The target was an HNH endonuclease from Pseudomonadota, possibly a single domain of it.

Target sequence: MQLPLPAACSLGLVDLVVAERQNGIHANFFTGIAGEWRDRVQTYLDHGGSPEHVQSWPAIGPRKKTFHNLYKSADDESAHGLAMAPIRNHDLDLCPACGEPGAPNTLDHYLPKGAYPHFAITPGNLFPMCDACQLKKLEKTGDADNPRYFIHPYFDVFSVAKIVDLIITPPFTAPTFELIPSPALLPGEAALVTTHLRELDIPGRYVRFFRNEHRRLIRNVTTMRASGQAVAETIGAFRNGHADPTPNSWQHVFYSAVLENEDLLEFLVNGDLPAYP

Starting binder sequence: SDDDDNDAGDTVEVALQKLQRAGRLFRFVVEKGPKAEPGDLRLFKQAFEKRARKFRRQVERAGGATPAEEAEYQQLLAEFEVLAAEAERLLQ

A model of the two together, with the target as the first chain:
């Protein structure tokens, strides 16, 4: 799912933090690094946070704790605390990383603050994430074969559109489910979606959700038949109700797959529907 | 939202100091002139407004502010009005 970029300017925040820290024991440190810190944030923005192009800063390693303490001490009195507050106090009702329903209640560093302490408070490096995704992402960024594992919620603009399709395989009384990258994606986008799904263990997490949604679908269609409602039109209303804020929510992906599967629609309209408990 | 209950223990003096800090941050952003970022202009304007509301709440709880505290508050508001007008021009 693509998110709007945070209101606070990531580059401008460097200047604000340096200006605030002219009267303490770290004043010479922040003044001394300001130019290079600004340049590294600019490089982050120029490359959409990609770890293929955005480097760690080995020289800052001895001062990692200084940056981590900025992150930990963020409050509504400091420039960085004010910049972070809208990100923390979001209105999302699904995880932007996976599409699972439920308000994400953690903040994730796209590039981890362990390896990139100079981005610990950078707004363009911070986004809401669910606990399940955060536990799988951890400190990962990429490897030699796949230099970047994860979709960036702000900079990978192709994720505005639907990026996954659900394959529903008969028998329709007990179907199996597979999420695949959308066939409409460019090869590089499909490869990124593949690593994103794998590294967040989304395949290990979605089967229970789609199984339960399928059971709910069968119960709803039983009611639709009994009351004379148009099955496909009613399912279309369910799909459309889950398109906001993103077509990549698991519910939208599920109902889209149902409507695109002619054999499943035939089963729903005319088949012998199971009675689930 | 105004759910910052962790400030309920602030004295009027501490609430004023926090308002002064918010004023300095907003001034810094506005004084960038044409280089000021629209998001920063909006964010730090709102931060001052929130602190002004919290200051008034603490004055009510304390039963008043000293004349010096009231004079400083009025000076901060006057400065804010000038900066907010400039921020509005920069956002156009």
């Amino acid at each position: 799912m693509q998110l709007p970029l945070p209101a606070a300017c990531s580059l401008g925040l460097v200047d604000l933090v340096v200006a605030e820290r002219q009267n303490g024991i770290h004043a010479n440190f922040f003044t001394g690094i300001a130019g290079e810190w600004r340049d590294r944030v600019q490089t982050y923005l120029d490359h959409g946070g990609s770890p293929e192009h955005v480097q760690s800063w080995p020289a800052i390693g001895p001062r990692k704790k200084t940056f981590h303490n900025l992150y930990k001490s963020a409050d509504d009195e400091s420039a960085h605390g004010l910049a972070m507050a809208p990100i923390r106090n979001h209105d999302l009702d699904l995880c932007p990383a996976c599409g699972e329903p439920g308000a994400p209640n953690t903040l994730d560093h796209y590039l981890p603050k362990g390896a990139y302490p100079h981005f610990a408070i950078t707004p363009g490096n911070l986004f809401p994430m669910c606990d399940a995704c955060q536990l799988k992402k951890l400190e990962k960024t990429g490897d030699a074969d796949n230099p970047r594992y994860f979709i960036h919620p702000y900079f990978d603009v192709f994720s505005v559109a639907k990026i996954v399709d659900l394959i529903i395989t008969p028998p329709f009384t007990a179907p199996t489910f597979e999420l695949i990258p959308s066939p409409a994606l460019l090869p590089g986008e499909a490869a990124l979606v593949t690593t994103h799904l794998r590294e967040l263990d989304i395949p290990g997490r979605y089967v229970r959700f789609f199984r339960n949604e399928h059971r709910r679908l069968i119960r709803n269609v039983t009611t639709m038949r009994a009351s004379g409602q148009a099955v496909a039109e009613t399912i279309g209303a369910f799909r459309n109700g889950h398109a906001d804020p993103t077509p990549n929510s698991w519910q939208h992906v599920f109902y889209s797959a149902v409507l695109e599967n002619e054999d499943l629609l035939e089963f729903l309209v005319n088949g012998d529907l199971p009675a689930y408990p | 939202s105004d759910d910052d209950d962790n400030d309920a223990g602030d004295t009027v003096e501490v609430a004023l100091q926090k308002l002064q800090r918010a004023g300095r941050l907003f001034r810094f952003v506005v004084e960038k002139g044409p280089k000021a970022e629209p998001g920063d202009l909006r964010l730090f304007k709102q931060a001052f407004e929130k602190r002004a509301r919290k200051f008034r709440r603490q004055v009510e709880r304390a039963g008043g502010a000293t004349p010096a505290e009231e004079a400083e508050y009025q000076q901060l508001l006057a400065e804010f009005e000038v900066l907010a007008a400039e921020a509005e021009r920069l956002l156009q």

All structures and outcomes here are computed predictions, and none has been tested by experiment.

## Design 1: position 50

The edit p.Lys50Arg, in the binder's second helix, was flagged for a possible loss of predicted affinity. It kept the positive charge but replaced an amine with a broader guanidinium group. Neither version could be placed reliably on the target, so no contacts explained the loss. The starting sequence remained the template.

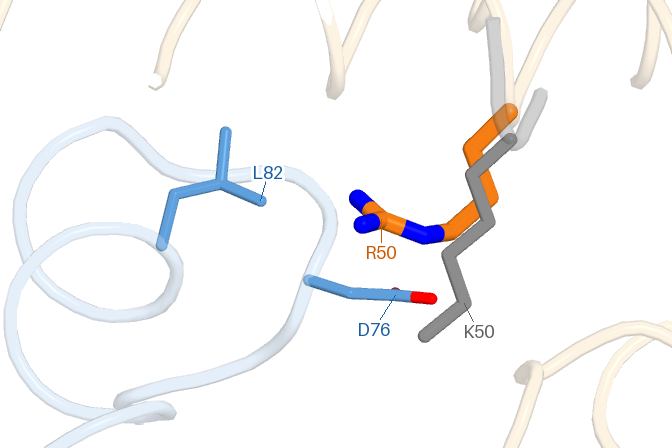
The p.Lys50Arg site, with the old side chain in gray, the new one in orange, and target Asp76 and Leu82 in blue. Each close-up shows one of several predicted models, with close polar atoms joined by dashes; the description keeps to bonds found in a majority of the models.

## Design 2: position 40

With p.Asp40Trp, also in the second helix, the predicted interaction was undermined. A small acid became a bulky aromatic, and the binding mode stayed uncertain, leaving the cause unclear. The edit was dropped.

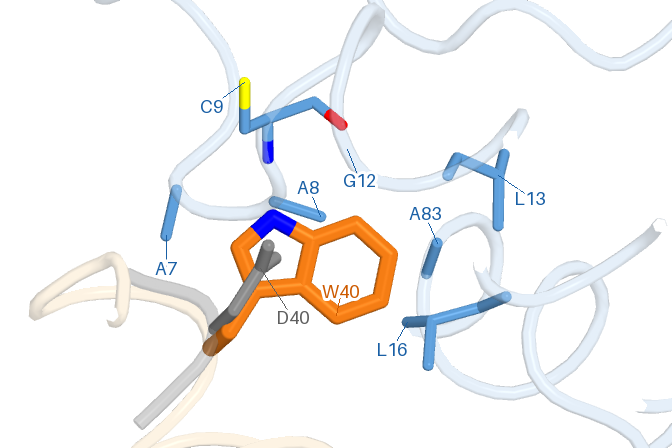
The p.Asp40Trp site with target Cys9, Gly12, Leu13 and Leu16.

## Design 3: position 40

Introduced into the binder, p.Asp40Asn improved the predicted affinity. A defined complex emerged, in which binder Asn40 rested against target Cys9 and hydrogen-bonded to its backbone. Asparagine is about the size of aspartate, but is neutral and can donate a hydrogen bond, which probably suited close approach to this target loop. This design became the template.

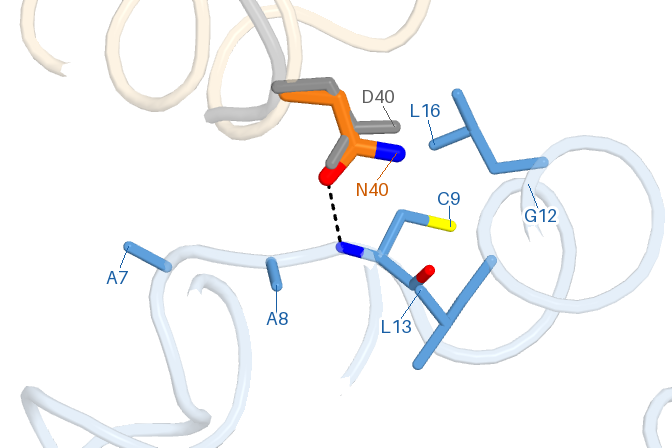
The p.Asp40Asn site with target Ala7, Ala8, Cys9 and Gly12.

## Design 4: position 40

Compared with the template, the p.Asn40Gln variant was predicted to bind far worse. Asparagine had bonded to the backbone of target Cys9, whereas glutamine left no dependable binding mode. The amide was retained, so the extra methylene may have pushed it out of position. The template kept Asn40.

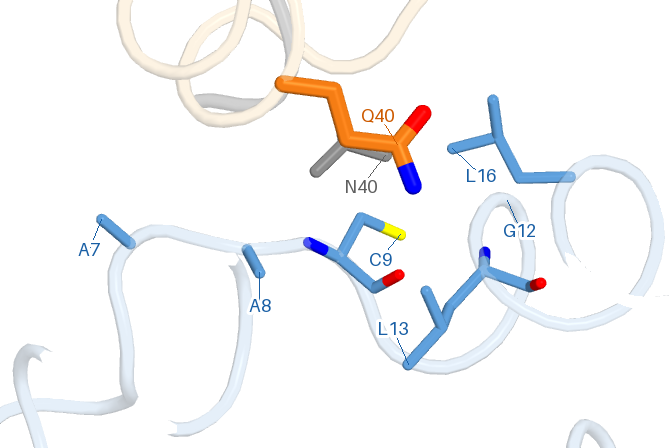
The p.Asn40Gln variant laid onto the template's pose, with target Ala8, Cys9 and Gly12.

## Design 5: position 37

The edit p.Glu37Tyr, in a binder loop, drew a flag for a possible drop in computed affinity. Glutamate had touched target Cys9 and hydrogen-bonded to the backbone of target Gly12. With tyrosine, the binder's placement became uncertain, perhaps because the ring could not reproduce that fit. The edit was discarded.

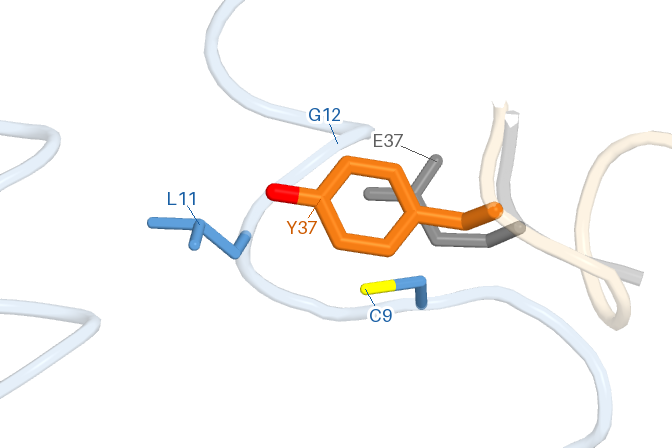
The p.Glu37Tyr site with target Cys9, Leu11 and Gly12.

## Design 6: position 37

Owing to p.Glu37Gln, the modelled interaction was severely undermined. The contacts with target Cys9 and Gly12 gave way to an unresolved interface, although glutamine has nearly glutamate's shape. Both replacements removed a negative charge, suggesting that the carboxylate mattered near the start of the target helix. Binder Glu37 stayed.

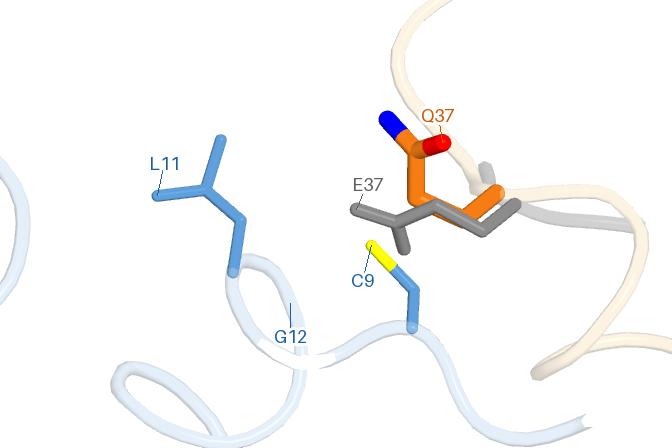
The p.Glu37Gln site with target Cys9, Leu11 and Gly12.

## Design 7: position 43

Placed in the binder's second helix, p.Leu43Ile gave a greatly improved predicted affinity. Leucine had lain against target Ala8 and Ala83, while isoleucine met target Ala7 and Ala8. Branching nearer the backbone may have fitted this small, nonpolar loop surface better. The gain came even though binder Arg21 lost contact with target Ser78, and binder Glu37 lost its hydrogen bond to target Gly12. Ile43 joined Asn40 in the template.

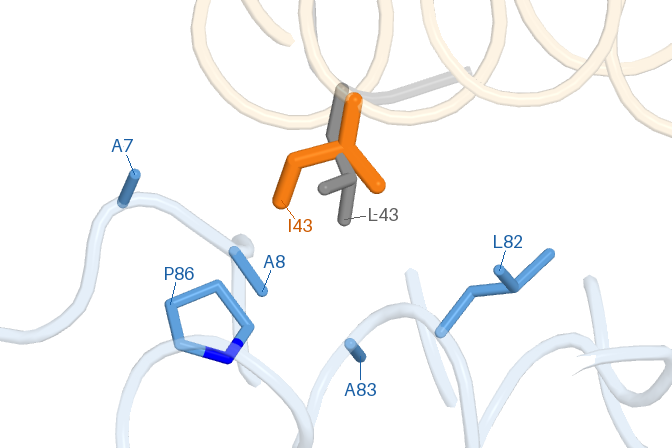
The p.Leu43Ile site with target Ala7, Ala8, Leu82 and Ala83.

## Design 8: position 21

The p.Arg21Pro variant was set against the new template, and its predicted binding was judged far worse. From the binder's first helix, arginine had formed salt bridges with target Glu20 and Glu77, also leaning on the latter and hydrogen-bonding to its backbone. Proline yielded no trustworthy complex, plausibly because it removed those bonds and may have distorted the helix. The edit was rejected.

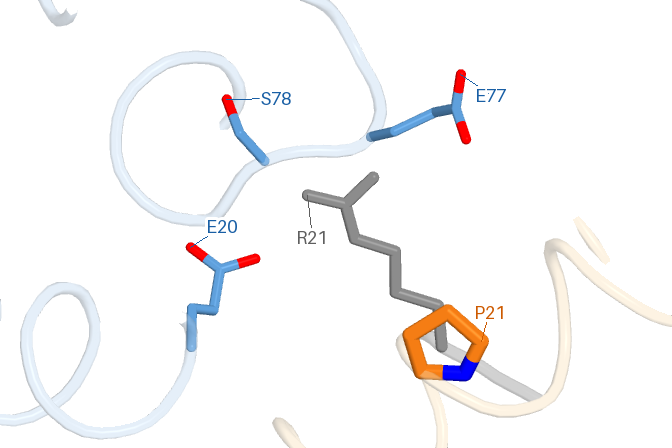
The p.Arg21Pro variant laid onto the template's pose, with target Glu20, Glu77 and Ser78.

## Design 9: position 51

The flag on p.Arg51Gln was for a possible large loss of predicted affinity. This second-helix arginine had formed a salt bridge with target Asp76. Shorter, neutral glutamine could not supply that charge pairing, which may explain why the binder no longer had a clear placement. The template retained Arg51.

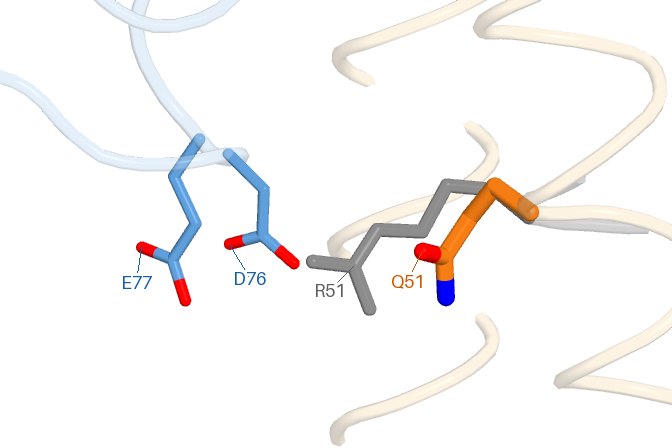
The p.Arg51Gln site with target Asp76 and Glu77.

## Design 10: position 40

Because of p.Asn40Gly, the computed interaction was sharply weakened. Glycine removed the side chain that had engaged target Cys9, and no reliable arrangement remained. Its flexibility may also have loosened the binder's second helix. The edit was not kept.

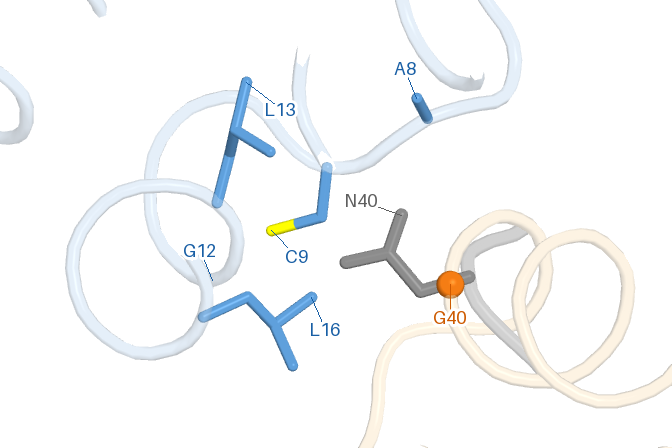
The p.Asn40Gly site with target Ala8, Cys9 and Gly12.

## Design 11: position 47

Introduced into the second helix, p.Ala47Tyr left the predicted affinity badly compromised. The binder's alanine had sat against target Leu82, but with tyrosine the docking became doubtful. A phenol ring probably needed more room than this close contact allowed. Binder Ala47 stayed.

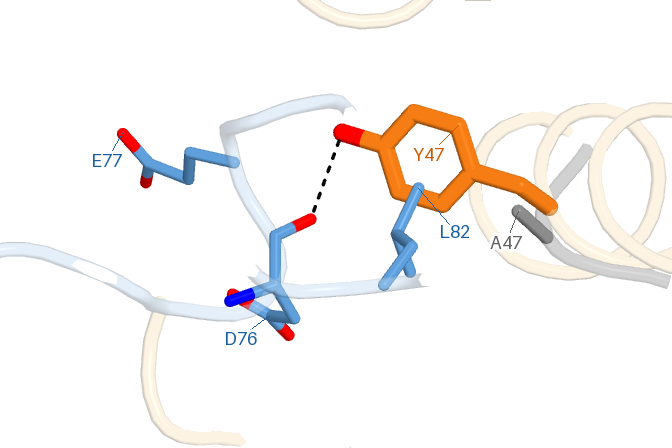
The p.Ala47Tyr site with target Asp76, Glu77 and Leu82.

## Design 12: position 18

Weighed against the template, the first-helix variant p.Lys18Asn was predicted to bind worse. Both side chains touched target Glu77, but other contacts shifted. Binder Arg21 lost its salt bridge to that glutamate, and binder Leu25 parted from target Glu20.

Meanwhile, binder Arg51 gained packing and a salt bridge with target Glu77, plus a hydrogen bond to the backbone of target Asp76. Binder Asp7 also ceased to sit close to that like-charged aspartate. These benefits apparently did not offset the lost contacts and the reduced positive charge beside an acidic loop. The template was unchanged.

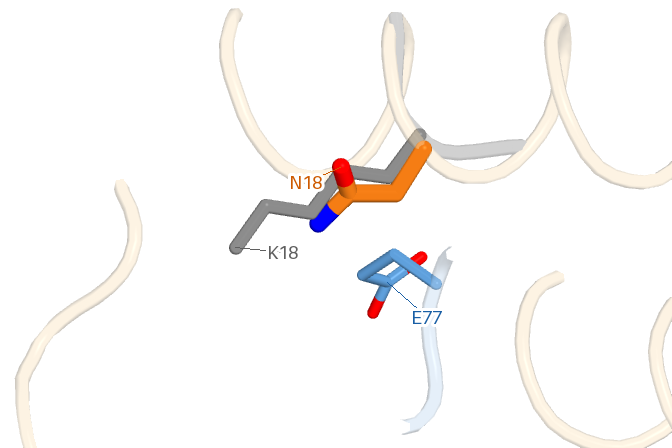
The p.Lys18Asn site with target Glu77.

## Design 13: position 21

The edit p.Arg21Phe was flagged for a possible steep fall in modelled affinity. Phenylalanine could not replace the salt bridges to target Glu20 and Glu77, and the complex became ill-defined. Since it suits a helix much better than proline, the loss of arginine's charge and hydrogen bonding was the likelier common cause. Binder Arg21 was retained.

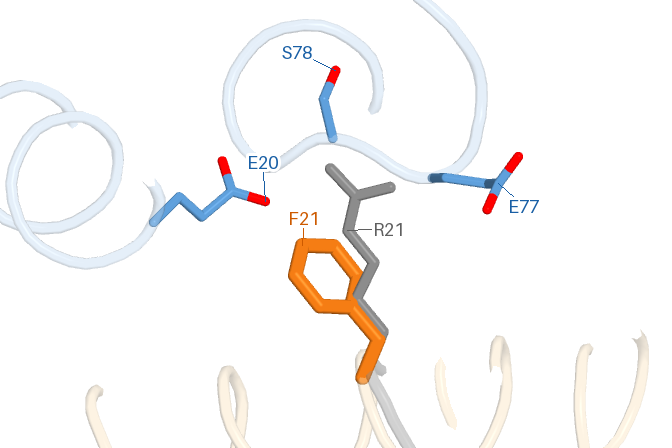
The p.Arg21Phe variant laid onto the template's pose, with target Glu20, Glu77 and Ser78.

## Design 14: position 40

With p.Asn40Gln, now made on the template carrying Ile43, the predicted interaction was again severely undermined. The pose in which asparagine bonded to target Cys9 had no convincing successor. Isoleucine at binder position 43 evidently did not make the longer amide tolerable, and the edit was dropped.

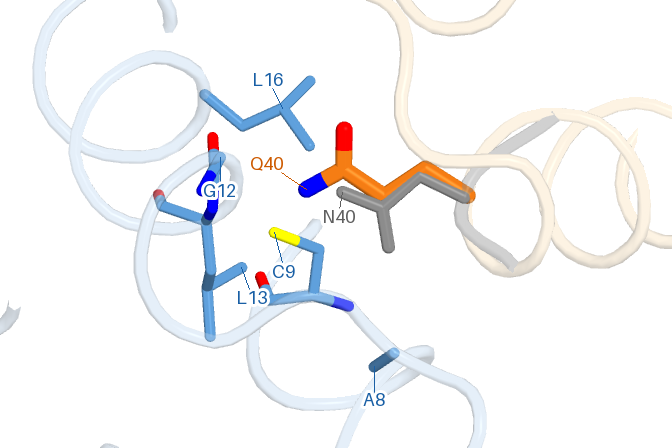
The p.Asn40Gln variant laid onto the Ile43 template's pose, with target Cys9, Gly12, Leu13 and Leu16.

## Design 15: position 44

Built into the second helix, p.Phe44Ile compromised the predicted affinity. Phenylalanine had spanned target Leu16, Ala79 and Leu82, of which isoleucine reached only Ala79. Binder Asn40 picked up contact with target Leu16, but binder Arg21 lost its salt bridge to target Glu20 and its packing against target Glu77. The smaller side chain seemed unable to fill this hydrophobic patch, and the edit was set aside.

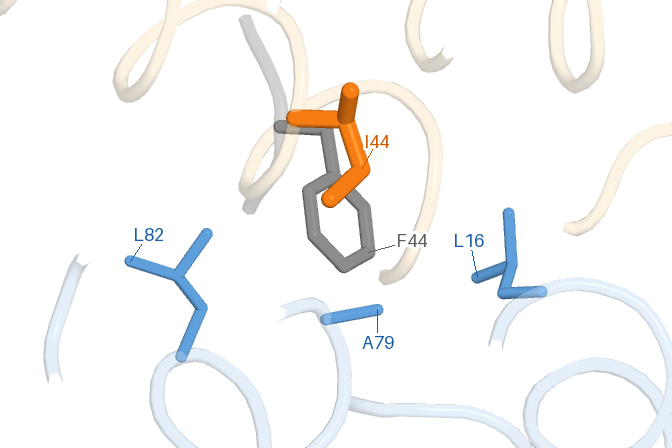
The p.Phe44Ile site with target Leu16, Ala79 and Leu82.

## Design 16: position 44

The p.Phe44Tyr variant was compared with the template, and its predicted binding was judged far better. Tyrosine preserved the contacts with target Leu16, Ala79 and Leu82 and added a hydrogen bond to the backbone of Ala79. Its hydroxyl probably anchored a ring that already fitted. The edit was kept.

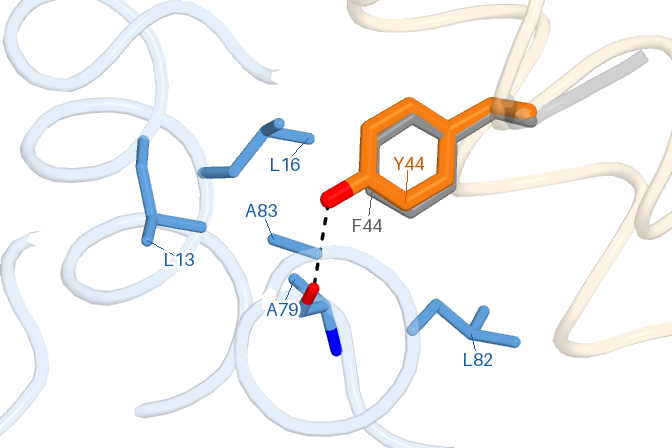
The p.Phe44Tyr site with target Leu13, Leu16, Ala79, Leu82 and Ala83.

## What the predictions favored

Design 16 was the best overall, combining p.Asp40Asn, p.Leu43Ile and p.Phe44Tyr. It had a confidently modelled interface and was predicted to bind far better than the starting binder.

Final binder sequence: SDDDDNDAGDTVEVALQKLQRAGRLFRFVVEKGPKAEPGNLRIYKQAFEKRARKFRRQVERAGGATPAEEAEYQQLLAEFEVLAAEAERLLQ

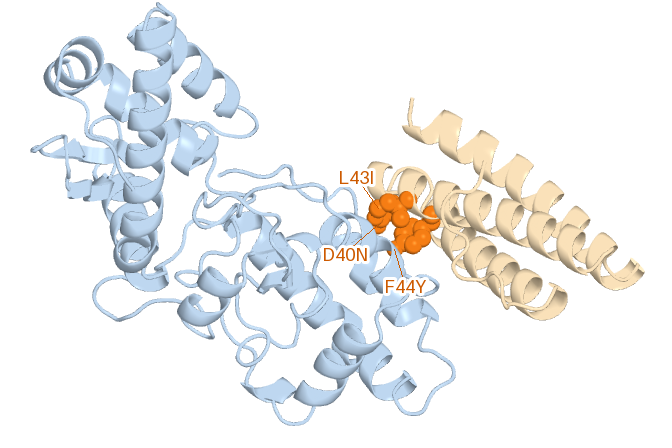
The whole final complex, with the target pale blue, the binder pale orange and the side chains that differ from the start as orange spheres.

Along the binder's second helix, the predictions favored closely fitted side chains: a short amide at position 40 for the backbone of target Cys9, isoleucine at 43 against target Ala7, Ala8 and, in the final complex, Leu82, a hydrogen-bonding aromatic at 44, and a small residue at 47. On the first helix, binder Leu25, Phe28 and Val29 supplied further packing, and binder Lys32 paired with target Asp15, although none of these was varied.

The predictions also favored positive charge at binder positions 18, 21 and 51, facing the acidic patch of target Glu20, Asp76 and Glu77. Glutamate was preferred at binder position 37, despite lying near target Asp15 in the final complex. The changes to avoid, by these predictions, were neutralizing those charges, lengthening or removing the amide side chain at 40, trading the ring at 44 for a smaller aliphatic group, and placing a bulky ring at 47.